# Substitutions in an antibody Fv against an acyl-CoA thioester hydrolase

The site on this acyl-CoA thioester hydrolase from Actinomycetota posed a mixed chemical problem. An acidic stretch of helix lay near arginines, nonpolar side chains and exposed backbone, so a binder had to satisfy both kinds of charge while covering hydrophobic surface. None of these binders was made or assayed, and all structures and binding effects are computed predictions.

Target sequence: MPAVWSAPVRFVECDQQGVAFNAHYLTWADEAVNAWWVAAGVPYGALAAWGVEYYVKATALDWSSSARYGDTVEVDAELAQLGRTSLTLALTVRVGERVCCTVRTTYVATAGGRPVPWPDEVRELVSAG

Starting Fv: VH: EVQLVQSGAEVKKPGASVKVSCKASGYTFKNFFIYWVRQAPGQGLEWIGEIFAEDGEKNFNEKFKSRATLTVDTSTSTAYLELSSLRSEDTAVYYCARGPSGAYWGQGTLVTVSS VL: DIQMTQSPSSLSASVGDRVTITCKASQNVGYYLAWFQQKPGKAPKGLIRSAGLLYSGVPSRFSGSGSGTDFTLTISSLQPEDFATYYCQQGGSTPVTFGQGTKVEIK

A model of the two together, with the target as the first chain:
Amino acid sequence: MPAVWSAPVRFVECDQQGVAFNAHYLTWADEAVNAWWVAAGVPYGALAAWGVEYYVKATALDWSSSARYGDTVEVDAELAQLGRTSLTLALTVRVGERVCCTVRTTYVATAGGRPVPWPDEVRELVSAG
Amino acid sequence: EVQLVQSGAEVKKPGASVKVSCKASGYTFKNFFIYWVRQAPGQGLEWIGEIFAEDGEKNFNEKFKSRATLTVDTSTSTAYLELSSLRSEDTAVYYCARGPSGAYWGQGTLVTVSS
Amino acid sequence: DIQMTQSPSSLSASVGDRVTITCKASQNVGYYLAWFQQKPGKAPKGLIRSAGLLYSGVPSRFSGSGSGTDFTLTISSLQPEDFATYYCQQGGSTPVTFGQGTKVEIK
Repeated sequence: MPAVWSAPVRFVECDQQGVAFNAHYLTWADEAVNAWWVAAGVPYGALAAWGVEYYVKATALDWSSSARYGDTVEVDAELAQLGRTSLTLALTVRVGERVCCTVRTTYVATAGGRPVPWPDEVRELVSAG
Repeated sequence: EVQLVQSGAEVKKPGASVKVSCKASGYTFKNFFIYWVRQAPGQGLEWIGEIFAEDGEKNFNEKFKSRATLTVDTSTSTAYLELSSLRSEDTAVYYCARGPSGAYWGQGTLVTVSS
Repeated sequence: DIQMTQSPSSLSASVGDRVTITCKASQNVGYYLAWFQQKPGKAPKGLIRSAGLLYSGVPSRFSGSGSGTDFTLTISSLQPEDFATYYCQQGGSTPVTFGQGTKVEIK
């Protein structure tokens, strides 16, 4: 239940009405994804040591309310799907109990310029919870 | 501990089919592949195909694609290989292994095809 | 399909020797290279994944190196239980393919 990432909404992230610009939700989601990897036990640099990179294949955002200057956003993250080369995270950006945006991002593992299976190490770590 | 336990040896006539089972335990079955690999007497290892346990996605060695059927039963954590239209050259030990790395292998199932 | 070629096909060595086996992929497989040991009548046993990562319980005398197309398995000081056939495997692309094997024999 605890958020994997949290931050105050900054003045520079908002319009004149104090409403956060939509693009920042992607930045917050990306920070949460990085935190999710660390929490899952994939240490900084581990994928690179295996010669594995990943890239974003797709991101979908669905907004239901706004975050504003002075709010603290919290982002929850969970594994939605693990395939051969793909990995999908479902993220929820919220202020308290109020959902602001749901984000669904699909990553593809690559090596040597081609899609590759996510390695056993990743599969074991995300299976352990 | 991770274990893959296969069904027992089979003797078949040419033209028949065989179905080999592989029961997995000790890990989250849906998050890994099951490979099937065979080894003819005195020969090396030959990959038959793979199935991803969660969604049933399959990839095959083209050599076997028309004759091999891969299935899973997630309620029992069991994978199956069915090979049809058997020939004498299909005589081999058939292994399941957990993919993608092949860290864990079943004990093997000898399939003998003879008239 | 990516062909995997091992060298040598067989070798003879004494206990205590340093043994080196090579594996060459016909196309870049990154680090998606595994090594297996197989003794007669037994299933293959995983030694190394991701070109150089040892599986739990594998003795530290085994090491792997390489990336892309050229890979090496090294046994730093051969032990009696290491006389076996060794296979490399690429798992980055389907179909998954194995090297033809290297038999390590006494003497």

Binder residues are marked HC (heavy chain) or LC (light chain), and unmarked residues belong to the target. Numbering is sequential along each chain. Each round modified the parent sequence, meaning the best design up to that point.

## Round 1: HC Asn31Phe and LC Gly30Tyr

HC Asn31 lay against Leu82 and hydrogen-bonded to Ser127 and, through its backbone, to Arg123. LC Gly30 had no stable contact. For this variant, the predicted binding affinity declined.

HC Phe31 reached Leu79 but gave up the Ser127 hydrogen bond, and LC Tyr30 met Ala111 and Gly112. The salt bridge from HC Arg98 to Asp120 disappeared, which may have outweighed the added packing.

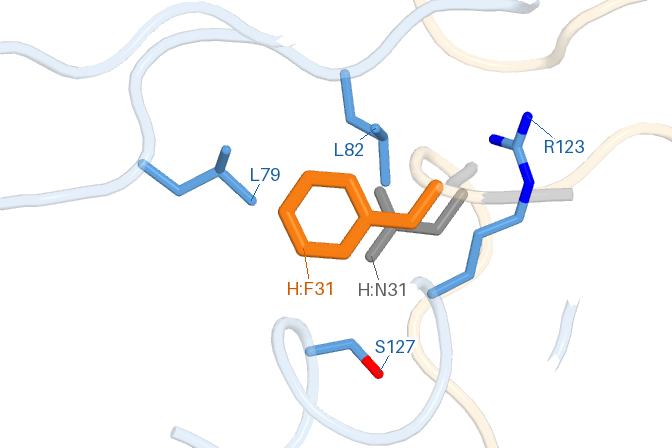
HC Asn31Phe beside Leu79, Leu82, Arg123 and Ser127, with the old side chain gray, the new one orange and target residues blue. Throughout, dashed lines are the polar contacts of just the one model drawn; the description keeps to bonds found in a majority of the models.

## Round 2: HC Pro100His and LC Leu53Phe

HC Pro100 rested on Pro117 and Asp120, and LC Leu53 on Trp50. Computed affinity relative to the parent sequence fell sharply.

No reliable bound structure emerged. Replacing a compact, rigid proline may have disturbed CDR-H3, but the two effects could not be separated.

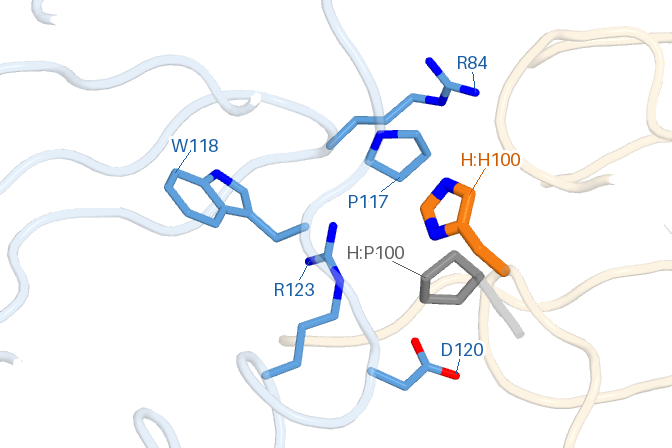
HC Pro100His near Pro117, Trp118, Asp120 and Arg123.

## Round 3: HC Asn31Phe and HC Lys58Thr

HC Asn31 contacted Leu82, Arg123 and Ser127, while HC Lys58 made no lasting contact. The binder bearing both substitutions was predicted to stick about as well as the parent sequence, which was retained.

HC Phe31 again traded a hydrogen bond for packing, perhaps an even exchange, and HC Thr58 stayed off the target. The Asp120 salt bridge survived this time.

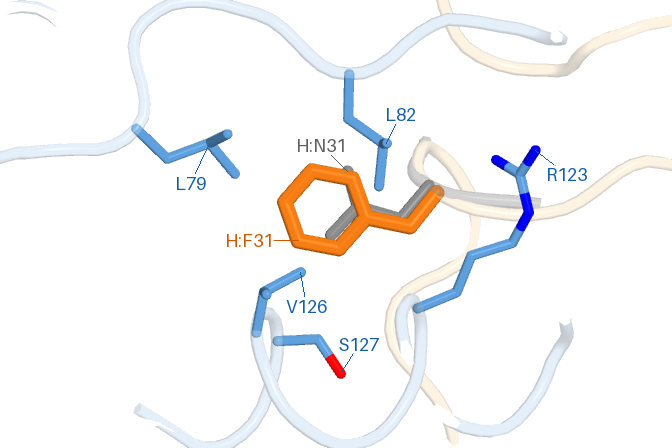
HC Asn31Phe among Leu79, Leu82, Arg123 and Ser127.

## Round 4: HC Glu54Ser and HC Ser101Thr

HC Glu54 had no regular partner, whereas HC Ser101 hydrogen-bonded to Asp120 through both side chain and backbone. For this variant, the modelled affinity dropped.

HC Ser54 found no partner either. HC Thr101 still bonded to Asp120, but the backbone bond was lost, as was packing of HC Pro100 on that aspartate. The extra methyl group may have crowded the loop.

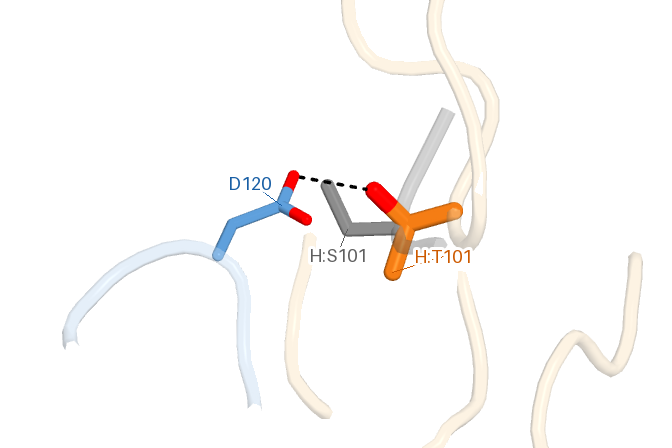
HC Ser101Thr next to Asp120.

## Round 5: HC Arg98Lys and LC Gly92Leu

HC Arg98 formed salt bridges with Asp120 and Glu124. LC Gly92 only grazed Arg84 and the Pro115 to Pro117 segment. Predicted affinity fell below that of the parent sequence.

LC Leu92 packed against Val116, but HC Lys98 paired only with Glu124. Arginine's broad guanidinium group was probably better suited to spanning two carboxylates.

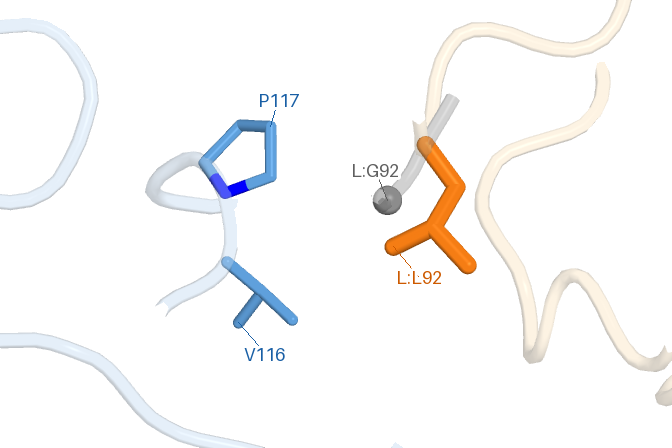
LC Gly92Leu beside Val116 and Pro117.

## Round 6: HC Phe32Leu and LC Tyr32Leu

HC Phe32 covered Arg123 and Glu124. LC Tyr32 contacted Val52, Ala111, Val116 and Pro117, and hydrogen-bonded to the Pro117 backbone. This binder was expected to stick far worse than the parent sequence.

Its placement was too uncertain to assign contacts. Losing two flat rings and a hydroxyl at once plausibly removed too much support.

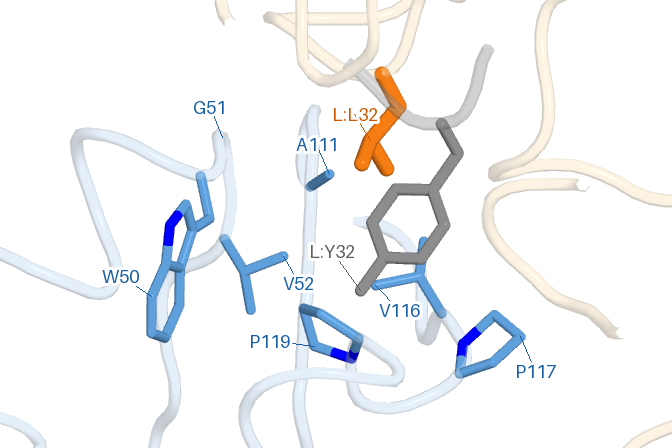
LC Tyr32Leu near Val52, Ala111, Val116 and Pro117.

## Round 7: HC Phe33Arg and LC Tyr31His

HC Phe33 lay against Arg84 and Arg123, and LC Tyr31 touched Gly51. For this variant, the computed affinity declined steeply.

Again there was no dependable complex. A positive charge beside two target arginines could have been repulsive, although the histidine may also have contributed.

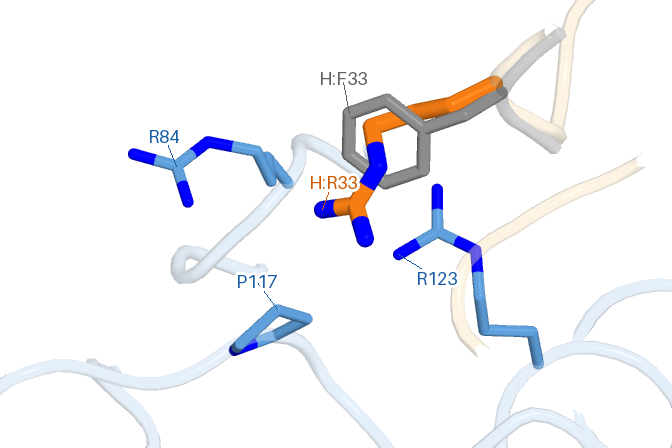
HC Phe33Arg near Arg84, Pro117 and Arg123.

## Round 8: HC Thr28Asn and LC Ser93Ile

HC Thr28 touched Ser127, and LC Ser93 hydrogen-bonded to Arg114. Predicted affinity stayed roughly level, and the parent sequence was kept.

HC Asn28 lost contact with the target, while LC Ile93 packed against Arg114 in place of the hydrogen bond. Both positions seemed tolerant, unless their effects cancelled.

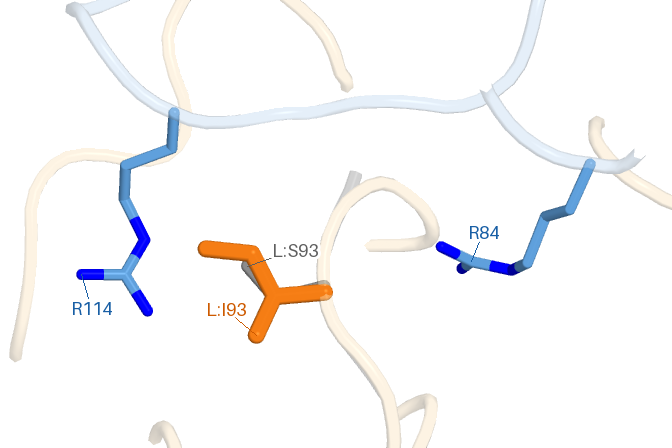
LC Ser93Ile with Arg84 and Arg114.

## Round 9: HC Gly99Ala and LC Tyr32Gln

HC Gly99 brushed Asp120, and LC Tyr32 spanned the nonpolar patch around Val116 and Pro117. The resulting binder was predicted to stick less well than the parent sequence.

HC Ala99 remained marginal, and LC Gln32 kept only the Val116 contact. Together with round 6, this suggested that the patch suited a broad aromatic ring.

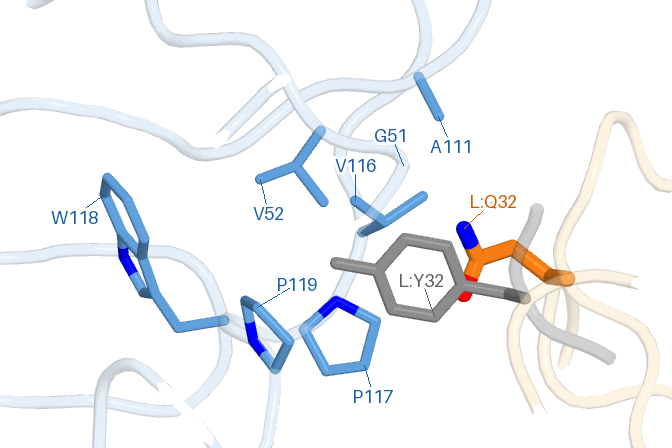
LC Tyr32Gln near Val52, Ala111, Val116 and Pro117.

## Round 10: HC Ala53Pro and LC Tyr31Asn

HC Ala53 had no consistent contact, and LC Tyr31 rested on Gly51. For this variant, the predicted affinity improved, and it became the parent sequence.

HC Pro53 stayed off the target, LC Asn31 still touched Gly51, and HC Phe32 gained packing on Asp120. These small changes did not clearly explain the gain, though proline may have stiffened CDR-H2.

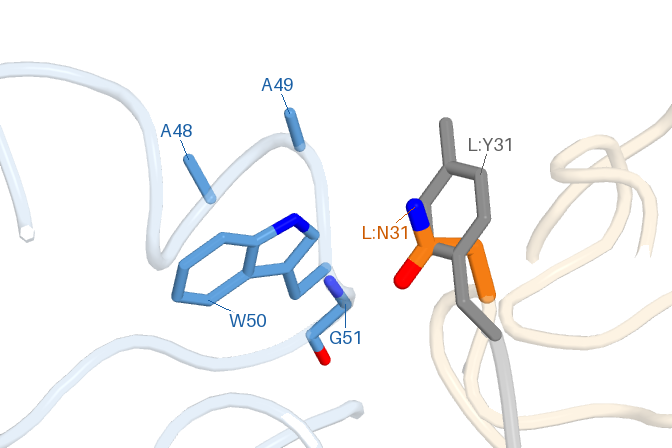
LC Tyr31Asn beside Ala49, Trp50 and Gly51.

## Round 11: HC Asn31Phe and LC Leu53Phe

HC Asn31 still engaged Leu82, Arg123 and Ser127, and LC Leu53 lay on Trp50. Modelled affinity relative to the new parent sequence fell sharply.

HC Phe31 behaved as before, and LC Phe53 kept the Trp50 contact. Elsewhere, HC Phe32 left Asp120, HC Pro100 left Pro119, and LC Asn28 lost its backbone hydrogen bond to Arg114. The binder may have shifted, but the local contacts did not account for so large a drop.

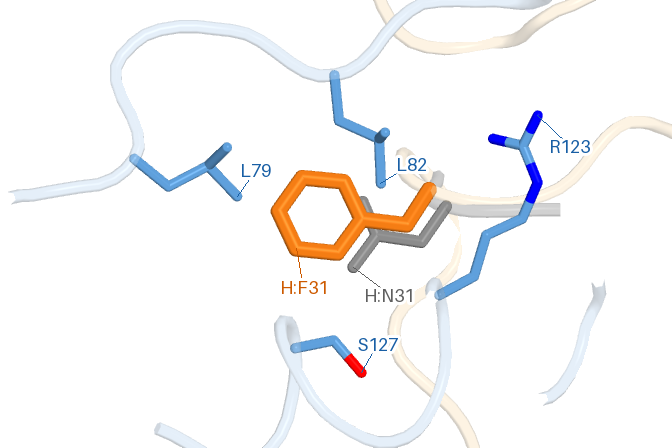
HC Asn31Phe with Leu79, Leu82, Arg123 and Ser127.

## Round 12: HC Phe52Asn and LC Leu53Phe

HC Phe52 packed against Leu82 and Gly83, and LC Leu53 against Trp50. This binder was predicted to stick better than the parent sequence and replaced it.

HC Asn52 hydrogen-bonded to the Leu82 backbone, and LC Phe53 touched Ala49 as well as Trp50. HC Phe33 gained Gly83, and HC Glu54 reached Gln81. A small amide may have let CDR-H2 settle against the strand. Since LC Leu53Phe had also appeared in two poor variants, its effect remained uncertain.

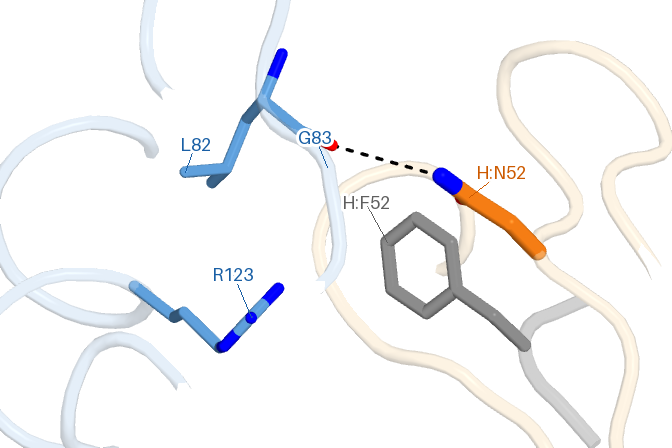
HC Phe52Asn beside Leu82, Gly83 and Arg123.

## Round 13: HC Glu54Trp and LC Gly92Val

HC Glu54 now touched Gln81 and hydrogen-bonded to the Leu82 backbone, while LC Gly92 made only glancing contacts. For this variant, the computed affinity improved, and both substitutions were carried forward.

HC Trp54 covered Leu79 through Leu82 plus Ala128, and hydrogen-bonded to the Ala80 backbone. LC Val92 packed against Arg114 and Val116. Both probably buried more nonpolar surface, offsetting lost hydrogen bonds to Gly51 and Arg114.

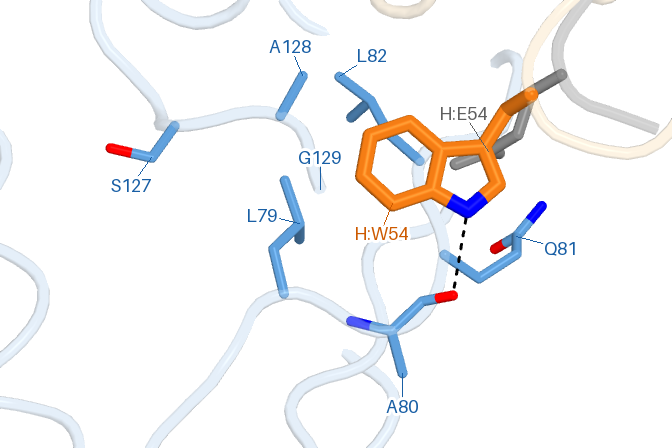
HC Glu54Trp against Leu79, Ala80, Gln81, Leu82 and Ala128.

## Round 14: HC Glu50Gln and LC Gly91Glu

HC Glu50 formed a salt bridge with Arg84, and the LC Gly91 backbone hydrogen-bonded to the same arginine. Predicted affinity fell far below that of the parent sequence.

HC Gln50 and LC Glu91 scarcely reached Arg84, and LC Val92 lost Val116. Moving the negative charge did not recreate the salt bridge, probably because its geometry mattered.

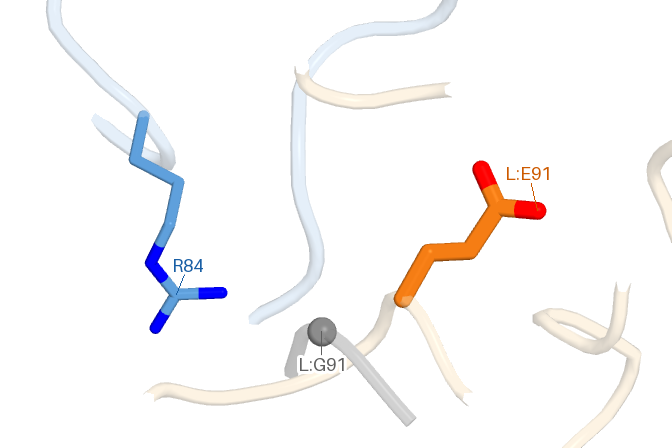
LC Gly91Glu next to Arg84.

## The final design

The round 13 variant was best overall, with a confidently modelled interface and far better predicted binding than the starting Fv. It carried HC Phe52Asn, Ala53Pro and Glu54Trp, and LC Tyr31Asn, Leu53Phe and Gly92Val.

Final Fv: VH: EVQLVQSGAEVKKPGASVKVSCKASGYTFKNFFIYWVRQAPGQGLEWIGEINPWDGEKNFNEKFKSRATLTVDTSTSTAYLELSSLRSEDTAVYYCARGPSGAYWGQGTLVTVSS VL: DIQMTQSPSSLSASVGDRVTITCKASQNVGNYLAWFQQKPGKAPKGLIRSAGFLYSGVPSRFSGSGSGTDFTLTISSLQPEDFATYYCQQGVSTPVTFGQGTKVEIK

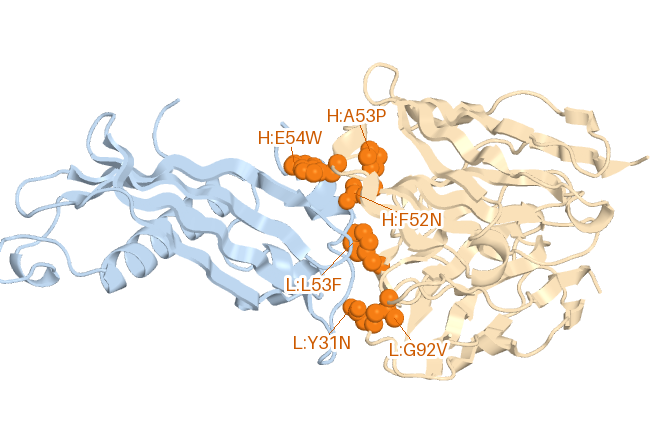
The final complex, with the target pale blue, the binder pale orange and side chains that differ from the start as orange spheres.

## What this target wants from a binder

Substitutions came in pairs, so individual preferences were inferred. The predictions favored precisely placed charges: HC Arg98 spanning Asp120 and Glu124, and HC Glu50 meeting Arg84 alongside the LC Gly91 backbone. LC Arg49 also paired with Glu121, though it was never varied. Compact HC Pro100 and HC Ser101 suited the surface around Pro117 and Asp120.

Aromatic rings were favored at HC Phe32 against the helix, HC Phe33 against Arg84, and LC Tyr32 over Val116 and Pro117, with nonpolar LC Val92 nearby. The Leu79 to Leu82 strand suited side chains that could bond to its backbone, namely small HC Asn52 and broad HC Trp54.

The predictions argued against shrinking the anchoring rings, placing positive charge near Arg84, enlarging the compact CDR-H3 residues or disturbing the salt bridges. Extra packing alone was not enough, as HC Asn31Phe never appeared in an improved variant.